Interface Mutations in a Nanobody Designed Against a DUF3224 Protein

The starting design was a 120-residue nanobody modelled against a DUF3224 domain-containing protein from Actinomycetes, with its CDR2 lying across several target strands and loops. All structures and binding effects described here were calculated, and would have to be checked by experiment.

Target sequence: MGKTATGTMKWEPWQPQPYAVQDGGPVLSRGTVVNHYTGDLVATGALECLVLTEADGTSPFQGLERVTGSLDGRQGSFVFRLDGVVRPGTAEATLTVVPDSGTGDLKGLRGEARYTSGNVGPDGHAEFTFEYELD

Starting nanobody: EVQLVESGGGLVQPGGSLRLSCAASGFGSKTPWSAWFRQAPGKEREFVAESFSFGFEIYGASVVGRFTMSRDDSKNTVYLQMNSLRAEDTAVYYCAAADSPDKNGGEIYWGQGTLVTVSS

Folding the sequences together gives this model.
């Protein structure tokens, strides 16, 4: 039976670092991001991401985030796989728990979270909804 | 009611520097997204740089390593520092910004542009 966790995620300042630049082509960048979750998930996330920036500024991104802390009082860690896109004026992402990545009281965690431009605040935070199950 | 006003354009020699400013007014809060685009005569508008209120900047291939974007959210102003300018940087530079996140779909607003000419 699924559960819903809600809260806020804030990130530490970071900057994509270009690593492949081709005249007339997309820019490839990478980043390391530290995220802080509060609410039903109280945790620190360590995200490694890749960003591809197209000629019009549209920037799909992907990454893996190890999240360590407490979910609805259950202590452990797990990995989110991020798939998202930033477009002029908007951002959206899906975060999927990598199967079998849970540890401690979070073994067997499965789920998905999302955010969109409507829930990303101007001060560097995002409100999230995380639908999950534990076996 | 919403206005974006660019300034700082002008004539500069190759290898020189300019700093563009874009002052925003009429927004209810700091903007979640700001960007610079440019358009040279006879070409399509080209993405230059973007900055998100949540804290990172992305650059287009033709300017990465030479241009730096920054924000002063207390003044609702964004800047573009252009270094090592080249003749191909000659264009009208446009500032763009989105509405507050609490508006439907976040409309994108554009300034009227400021001309940068890089010529010896």
């Amino acid at each position: 039976m699924g559960k819903t966790a809600t809260g806020t995620m804030k990130w530490e300042p970071w900057q994509p670092q270009p690593y492949a630049v081709q005249d007339g082509g997309p820019v490839l960048s990478r980043g390391t991001v530290v995220n802080h979750y509060t609410g039903d998930l109280v945790a620190t996330g360590a995200l490694e991401c890749l960003v591809l920036t197209e000629a019009d500024g549209t920037s799909p991104f992907q990454g893996l985030e190890r999240v360590t802390g407490s979910l609805d009082g259950r202590q452990g860690s797990f990995v989110f796989r991020l798939d998202g896109v930033v477009r002029p004026g908007t951002a959206e992402a899906t975060l999927t728990v990598v199967p079998d990545s849970g540890t401690g009281d979070l073994k067997g965690l499965r789920g998905e979270a999302r955010y969109t431009s409507g829930n990303v605040g101007p001060d560097g935070h995002a409100e999230f909804t995380f639908e999950y199950e534990l076996d | 009611e919403v206005q974006l006003v660019e300034s700082g354009g002008g004539l500069v020699q190759p290898g020189g520097s300019l700093r563009l400013s874009c002052a925003a007014s009429g927004f209810g809060s700091k903007t979640p997204w700001s960007a610079w685009f440019r358009q040279a005569p006879g070409k399509e508008r080209e993405f230059v740089a973007e900055s998100f209120s949540f804290g990172f900047e992305i650059y287009g291939a033709s300017v990465v390593g030479r241009f730096t974007m920054s924000r002063d959210d207390s003044k609702n102003t964004v800047y573009l520092q252009m270094n090592s300018l080249r003749a191909e940087d000659t264009a009208v530079y446009y500032c763009a910004a989105a509405d507050s996140p609490d508006k439907n779909g976040g409309e994108i607003y554009w300034g009227q542009g400021t001309l940068v000419t890089v010529s010896s």

Residues are numbered sequentially along each chain. In CDR2, Phe52 rested on target Val86, Phe56 on target Trp14 and Pro16, and Ile58 on target Thr53, while Phe54 and Glu57 made backbone hydrogen bonds with target Trp11 and Gln15, respectively. Trp33 of CDR1 and Ile108 of CDR3 met the target loop around Pro88, and framework residues Phe47 and Val64 extended the interface.

The candidate Ile58→Leu, in CDR2, was predicted to bind more tightly and became the baseline, the design on which further mutations were made and judged. Whereas isoleucine had leaned on target Thr53, leucine reached target Pro16 and Val51. Moving the branch point farther from the backbone probably suited this nonpolar patch.

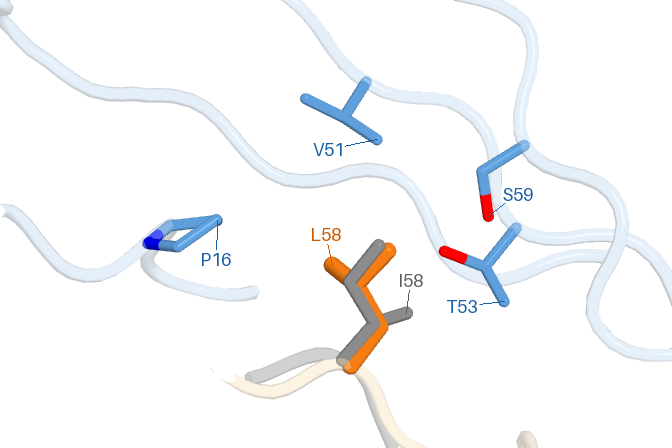
Ile58→Leu beside target Pro16, Val51 and Thr53, with the old side chain in gray, the new one in orange and target residues in blue. Dashes in these pictures mark polar contacts in a single prediction; a bond that most other predictions lack is treated as absent in the text.

Phe52→Tyr + Phe54→Ile + Phe56→Asp, all in CDR2, was predicted to bind far more weakly. The three phenylalanines had covered largely hydrophobic surface, including target Val86, Trp11 and Trp14, and the candidate could not be placed reliably. A carboxylate beside target Trp14 and Pro16 may have been costly, although no mutation was tested separately.

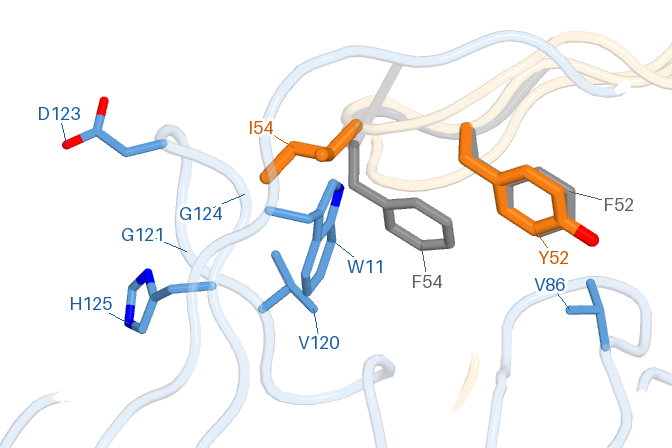
Phe52→Tyr and Phe54→Ile laid onto the earlier pose, near target Trp11, Val86 and Val120.

Ser53→Trp + Glu57→Phe + Ser100→Thr outperformed the baseline in silico, and all three mutations were carried forward. In CDR2, Trp53 grazed target Trp11, where the baseline serine had lacked a steady partner. Phe57 kept the backbone hydrogen bond to target Gln15 and also lay against that residue. Position 100, in CDR3, had no stable contact before or after. Added aromatic surface was a plausible source of the gain.

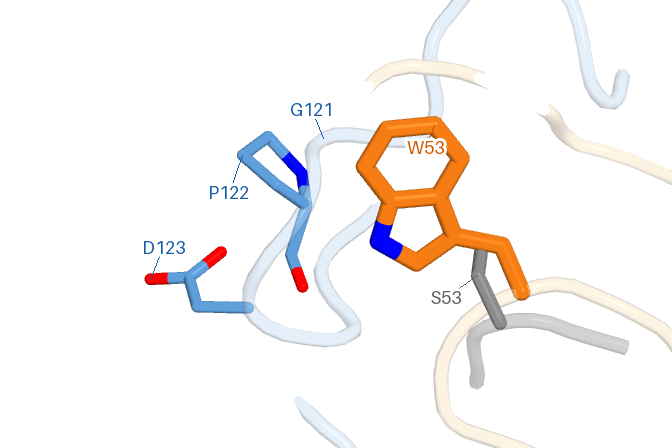
Ser53→Trp with target Gly121, Pro122 and Asp123.

Trp33→His + Tyr59→Lys + Asp102→Leu, one mutation in each CDR, was predicted to be very harmful and gave no dependable binding mode. Trp33 had rested on target Pro88 and Gly89, whereas the other two residues had only brushed the target. Losing the broad indole against proline was one possible cause.

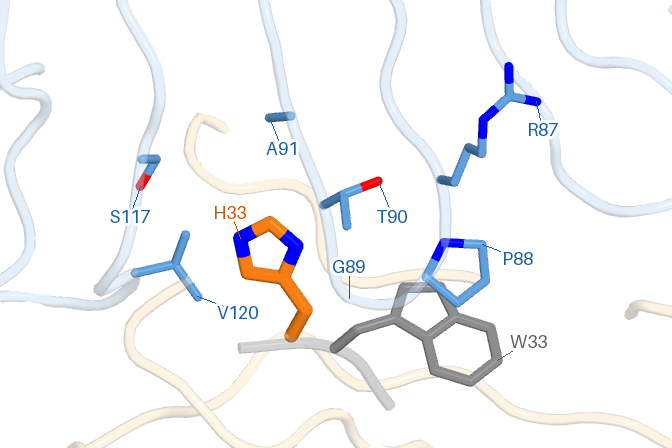
Trp33→His with target Arg87, Pro88, Gly89 and Thr90.

Leu58→Lys + Tyr59→Gln in CDR2, combined with Ala98→Ser in CDR3, underperformed severely in silico. Its position on the target was uncertain. Tyr59 and Ala98 had made only marginal contacts, so suspicion fell on the charge replacing leucine against target Pro16 and Val51.

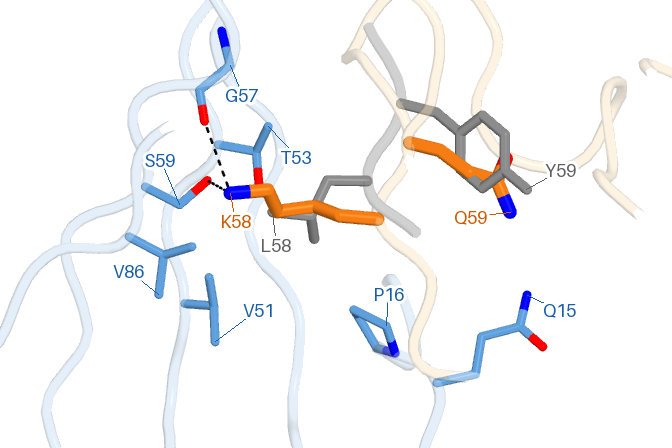
Leu58→Lys and Tyr59→Gln near target Gln15, Pro16, Val51 and Thr53.

Leu58→Ser alone was predicted to bind much more weakly. Serine touched target Thr53 instead of Pro16 and Val51, and the neighboring binder residue Phe57 lost its backbone hydrogen bond to target Gln15. A small polar side chain apparently could neither fill the patch nor hold the adjacent backbone in place.

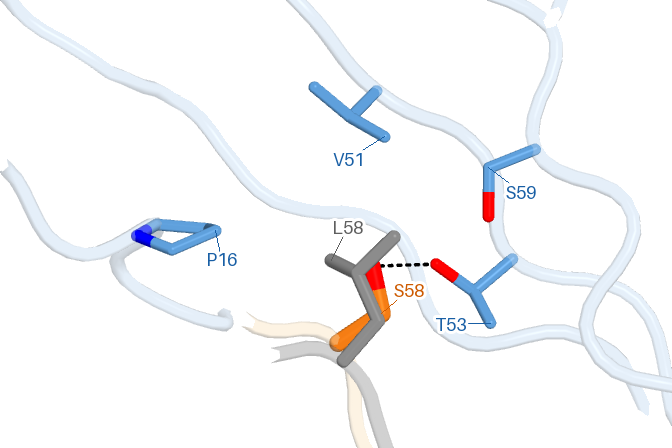
Leu58→Ser with target Pro16, Val51, Thr53 and Ser59.

Lys30→Asp, in CDR1, was predicted to be harmless but brought no advantage and was not retained. Lysine had no persistent contact, and aspartate only skimmed target Val120, Gly121 and Pro122. The position seemed too peripheral for charge reversal to matter.

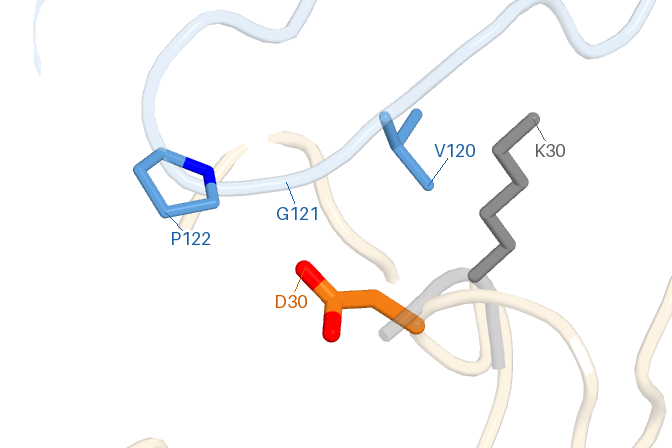
Lys30→Asp near target Val120, Gly121 and Pro122.

Phe54→Leu + Gly105→Leu + Gly106→Ser performed about as well in silico as the baseline, which was kept. Leu54 lay against target Asp123 and Gly124 just as phenylalanine had, suggesting that this contact did not require a ring. In CDR3, Leu105 found no steady partner, while Ser106 gained a hydrogen bond to the backbone of target Gly89 without evident net benefit.

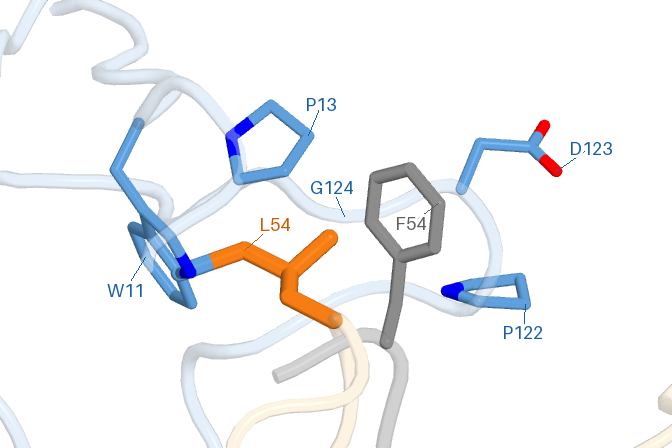
Phe54→Leu with target Trp11, Asp123 and Gly124.

Phe52→Val + Gly55→Ser + Ala98→Val was predicted to bind more tightly and became the new baseline. In CDR2, Val52 kept contact with target Val86 but gave up Ala91, and Ser55 hydrogen-bonded to target Trp11, where glycine had made no lasting contact. Val98 remained marginal. Binder Trp53 now touched target Glu92 and hydrogen-bonded to target Ser117. The smaller residue at position 52 may have made room for the indole, but the contributions were not separated.

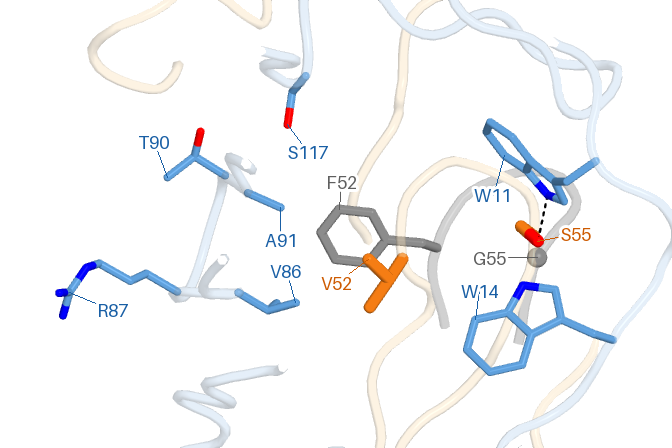
Phe52→Val and Gly55→Ser among target Trp11, Val86, Ala91 and Ser117.

Ser29→Asp + Glu50→Lys + Asp102→Glu, spanning the three CDRs, greatly underperformed in silico. Positions 29 and 102 had little or no contact, and Lys50, like glutamate, hydrogen-bonded to target Ser59, while also bonding to the backbone of target Gly57. These local contacts did not explain so large a drop, although binder Trp53, Phe54 and Ile108 each lost some packing.

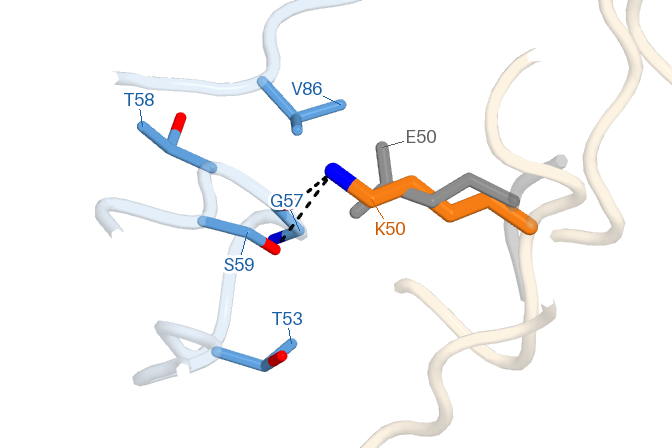
Glu50→Lys with target Thr53, Gly57 and Ser59.

Ser55→Gly + Phe56→Met + Phe57→Met, in CDR2, was predicted to be harmful. The methionines preserved the contacts with target Trp14, Gln15 and Pro16. However, glycine gave up the hydrogen bond to target Trp11, and binder Trp53 lost its bond to target Ser117. Either these losses or the exchange of rigid rings for flexible chains could have been responsible.

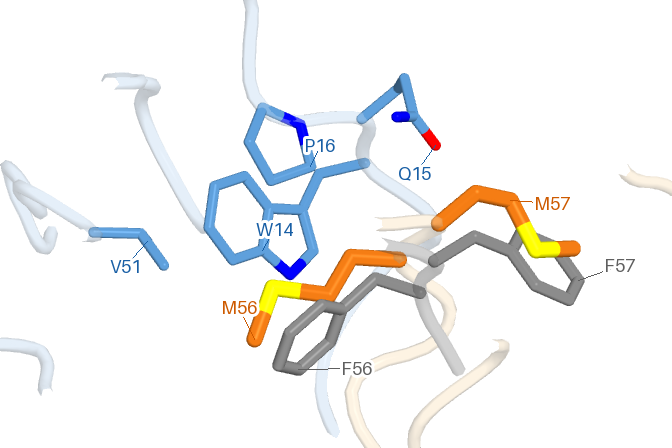
Phe56→Met and Phe57→Met along target Trp14, Gln15 and Pro16.

With Ser55→Lys, the nanobody was predicted to bind more weakly. Lysine lay against target Trp11 and Asp123 but did not replace the hydrogen bond, and binder Trp53 and Phe54 both shed contacts. The site appeared to prefer a compact hydrogen-bonding group, even with an acidic target residue within reach of the lysine.

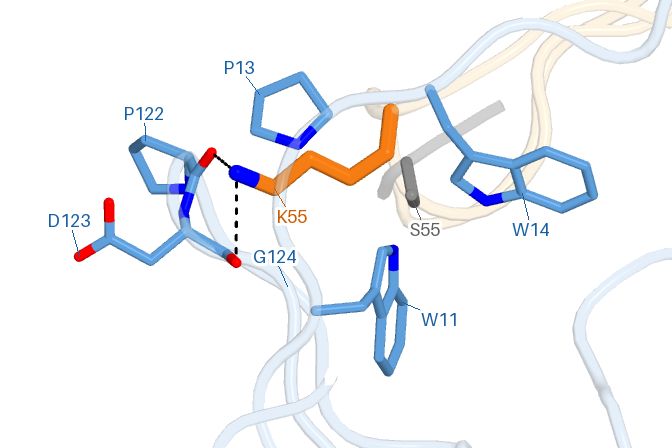
Ser55→Lys near target Trp11, Trp14 and Asp123.

The reversion Trp53→Ser underperformed in silico. Tryptophan had spanned target Trp11, Ala91, Glu92, Thr116, Ser117 and Val120, whereas serine retained only Trp11 and lacked the hydrogen bond to Ser117. This single mutation showed that Trp53 contributed to predicted binding in this baseline, probably by bridging separate segments of the target.

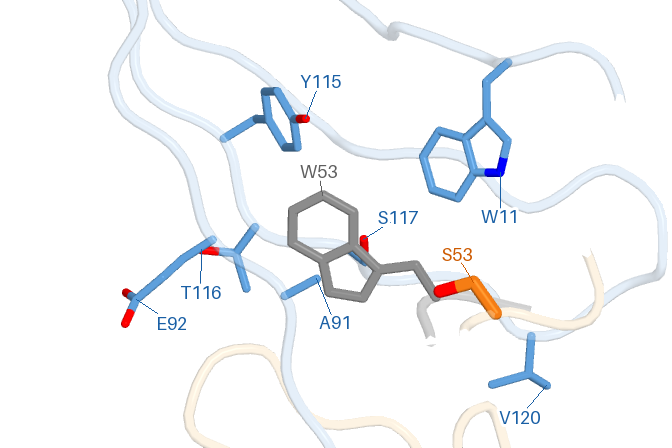
Trp53→Ser among target Trp11, Ala91, Glu92, Ser117 and Val120.

Phe54→Gly + Lys103→Asp + Ile108→Glu was predicted to be harmful. Position 54 lost its hold on target Val120, Gly121 and Pro122, and position 108 no longer met target Pro88 and Gly89. In CDR3, Asp103 removed a positive charge near target Arg114 but also gave up contact with target Thr116. Any electrostatic relief was presumably outweighed by the lost packing.

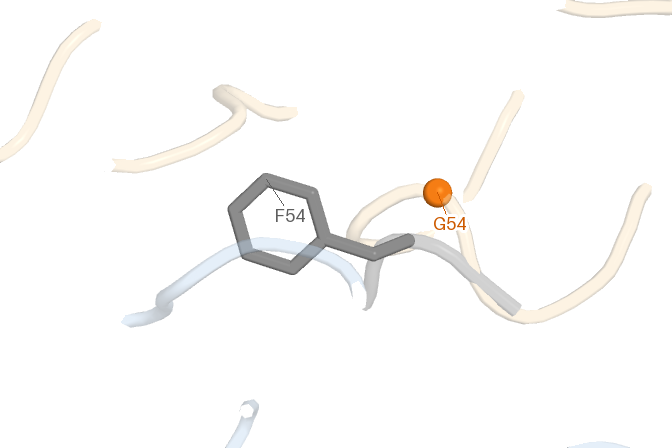
Phe54→Gly, with the old binder laid onto the new pose and no target residue near enough to draw.

Leu58→Ala was predicted to bind more weakly. Like isoleucine and serine, alanine contacted target Thr53 rather than Pro16 and Val51, and binder Trp53 lost its hydrogen bond to target Ser117. Nonpolar character alone therefore seemed insufficient here without the reach and shape of leucine.

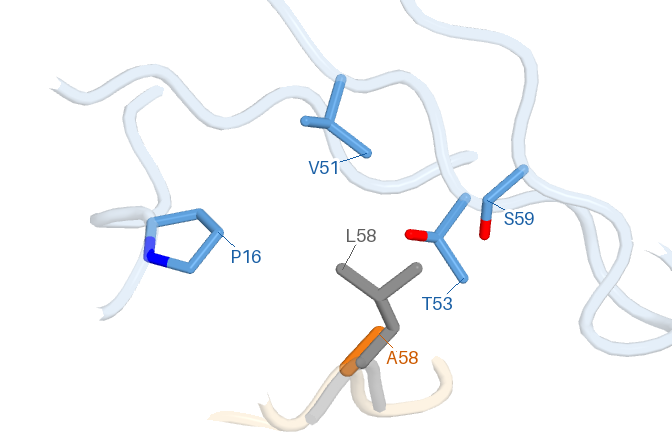
Leu58→Ala with target Pro16, Val51, Thr53 and Ser59.

The best design overall carried Phe52→Val + Ser53→Trp + Gly55→Ser + Glu57→Phe + Ile58→Leu + Ala98→Val + Ser100→Thr. It was predicted to bind far more tightly than the starting nanobody, and its interface was modelled with confidence.

Final nanobody: EVQLVESGGGLVQPGGSLRLSCAASGFGSKTPWSAWFRQAPGKEREFVAESVWFSFFLYGASVVGRFTMSRDDSKNTVYLQMNSLRAEDTAVYYCAAVDTPDKNGGEIYWGQGTLVTVSS

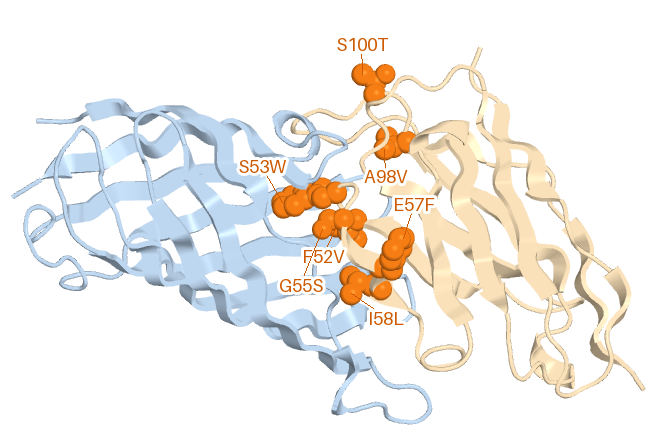
The final complex, with the target in pale blue, the binder in pale orange and side chains that differ from the start as orange spheres.

The predictions favored an interface carried by CDR2. Single mutations gave the clearest support to leucine at binder position 58, reaching target Pro16 and Val51; tryptophan at 53, bridging target Trp11, Ala91 and Ser117; and a small hydrogen-bonding serine at 55, beside target Trp11. Grouped mutations pointed less firmly to a compact hydrophobic residue at binder position 52, a sizeable one at 54, aromatic rings at 56 and 57, and retention of Trp33 and Ile108 against target Pro88 and Gly89. The predictions disfavored shrinking binder positions 53 or 58 and placing lysine at 55, as well as combinations that reversed the charge of binder Glu50 or put charges on the hydrophobic contacts.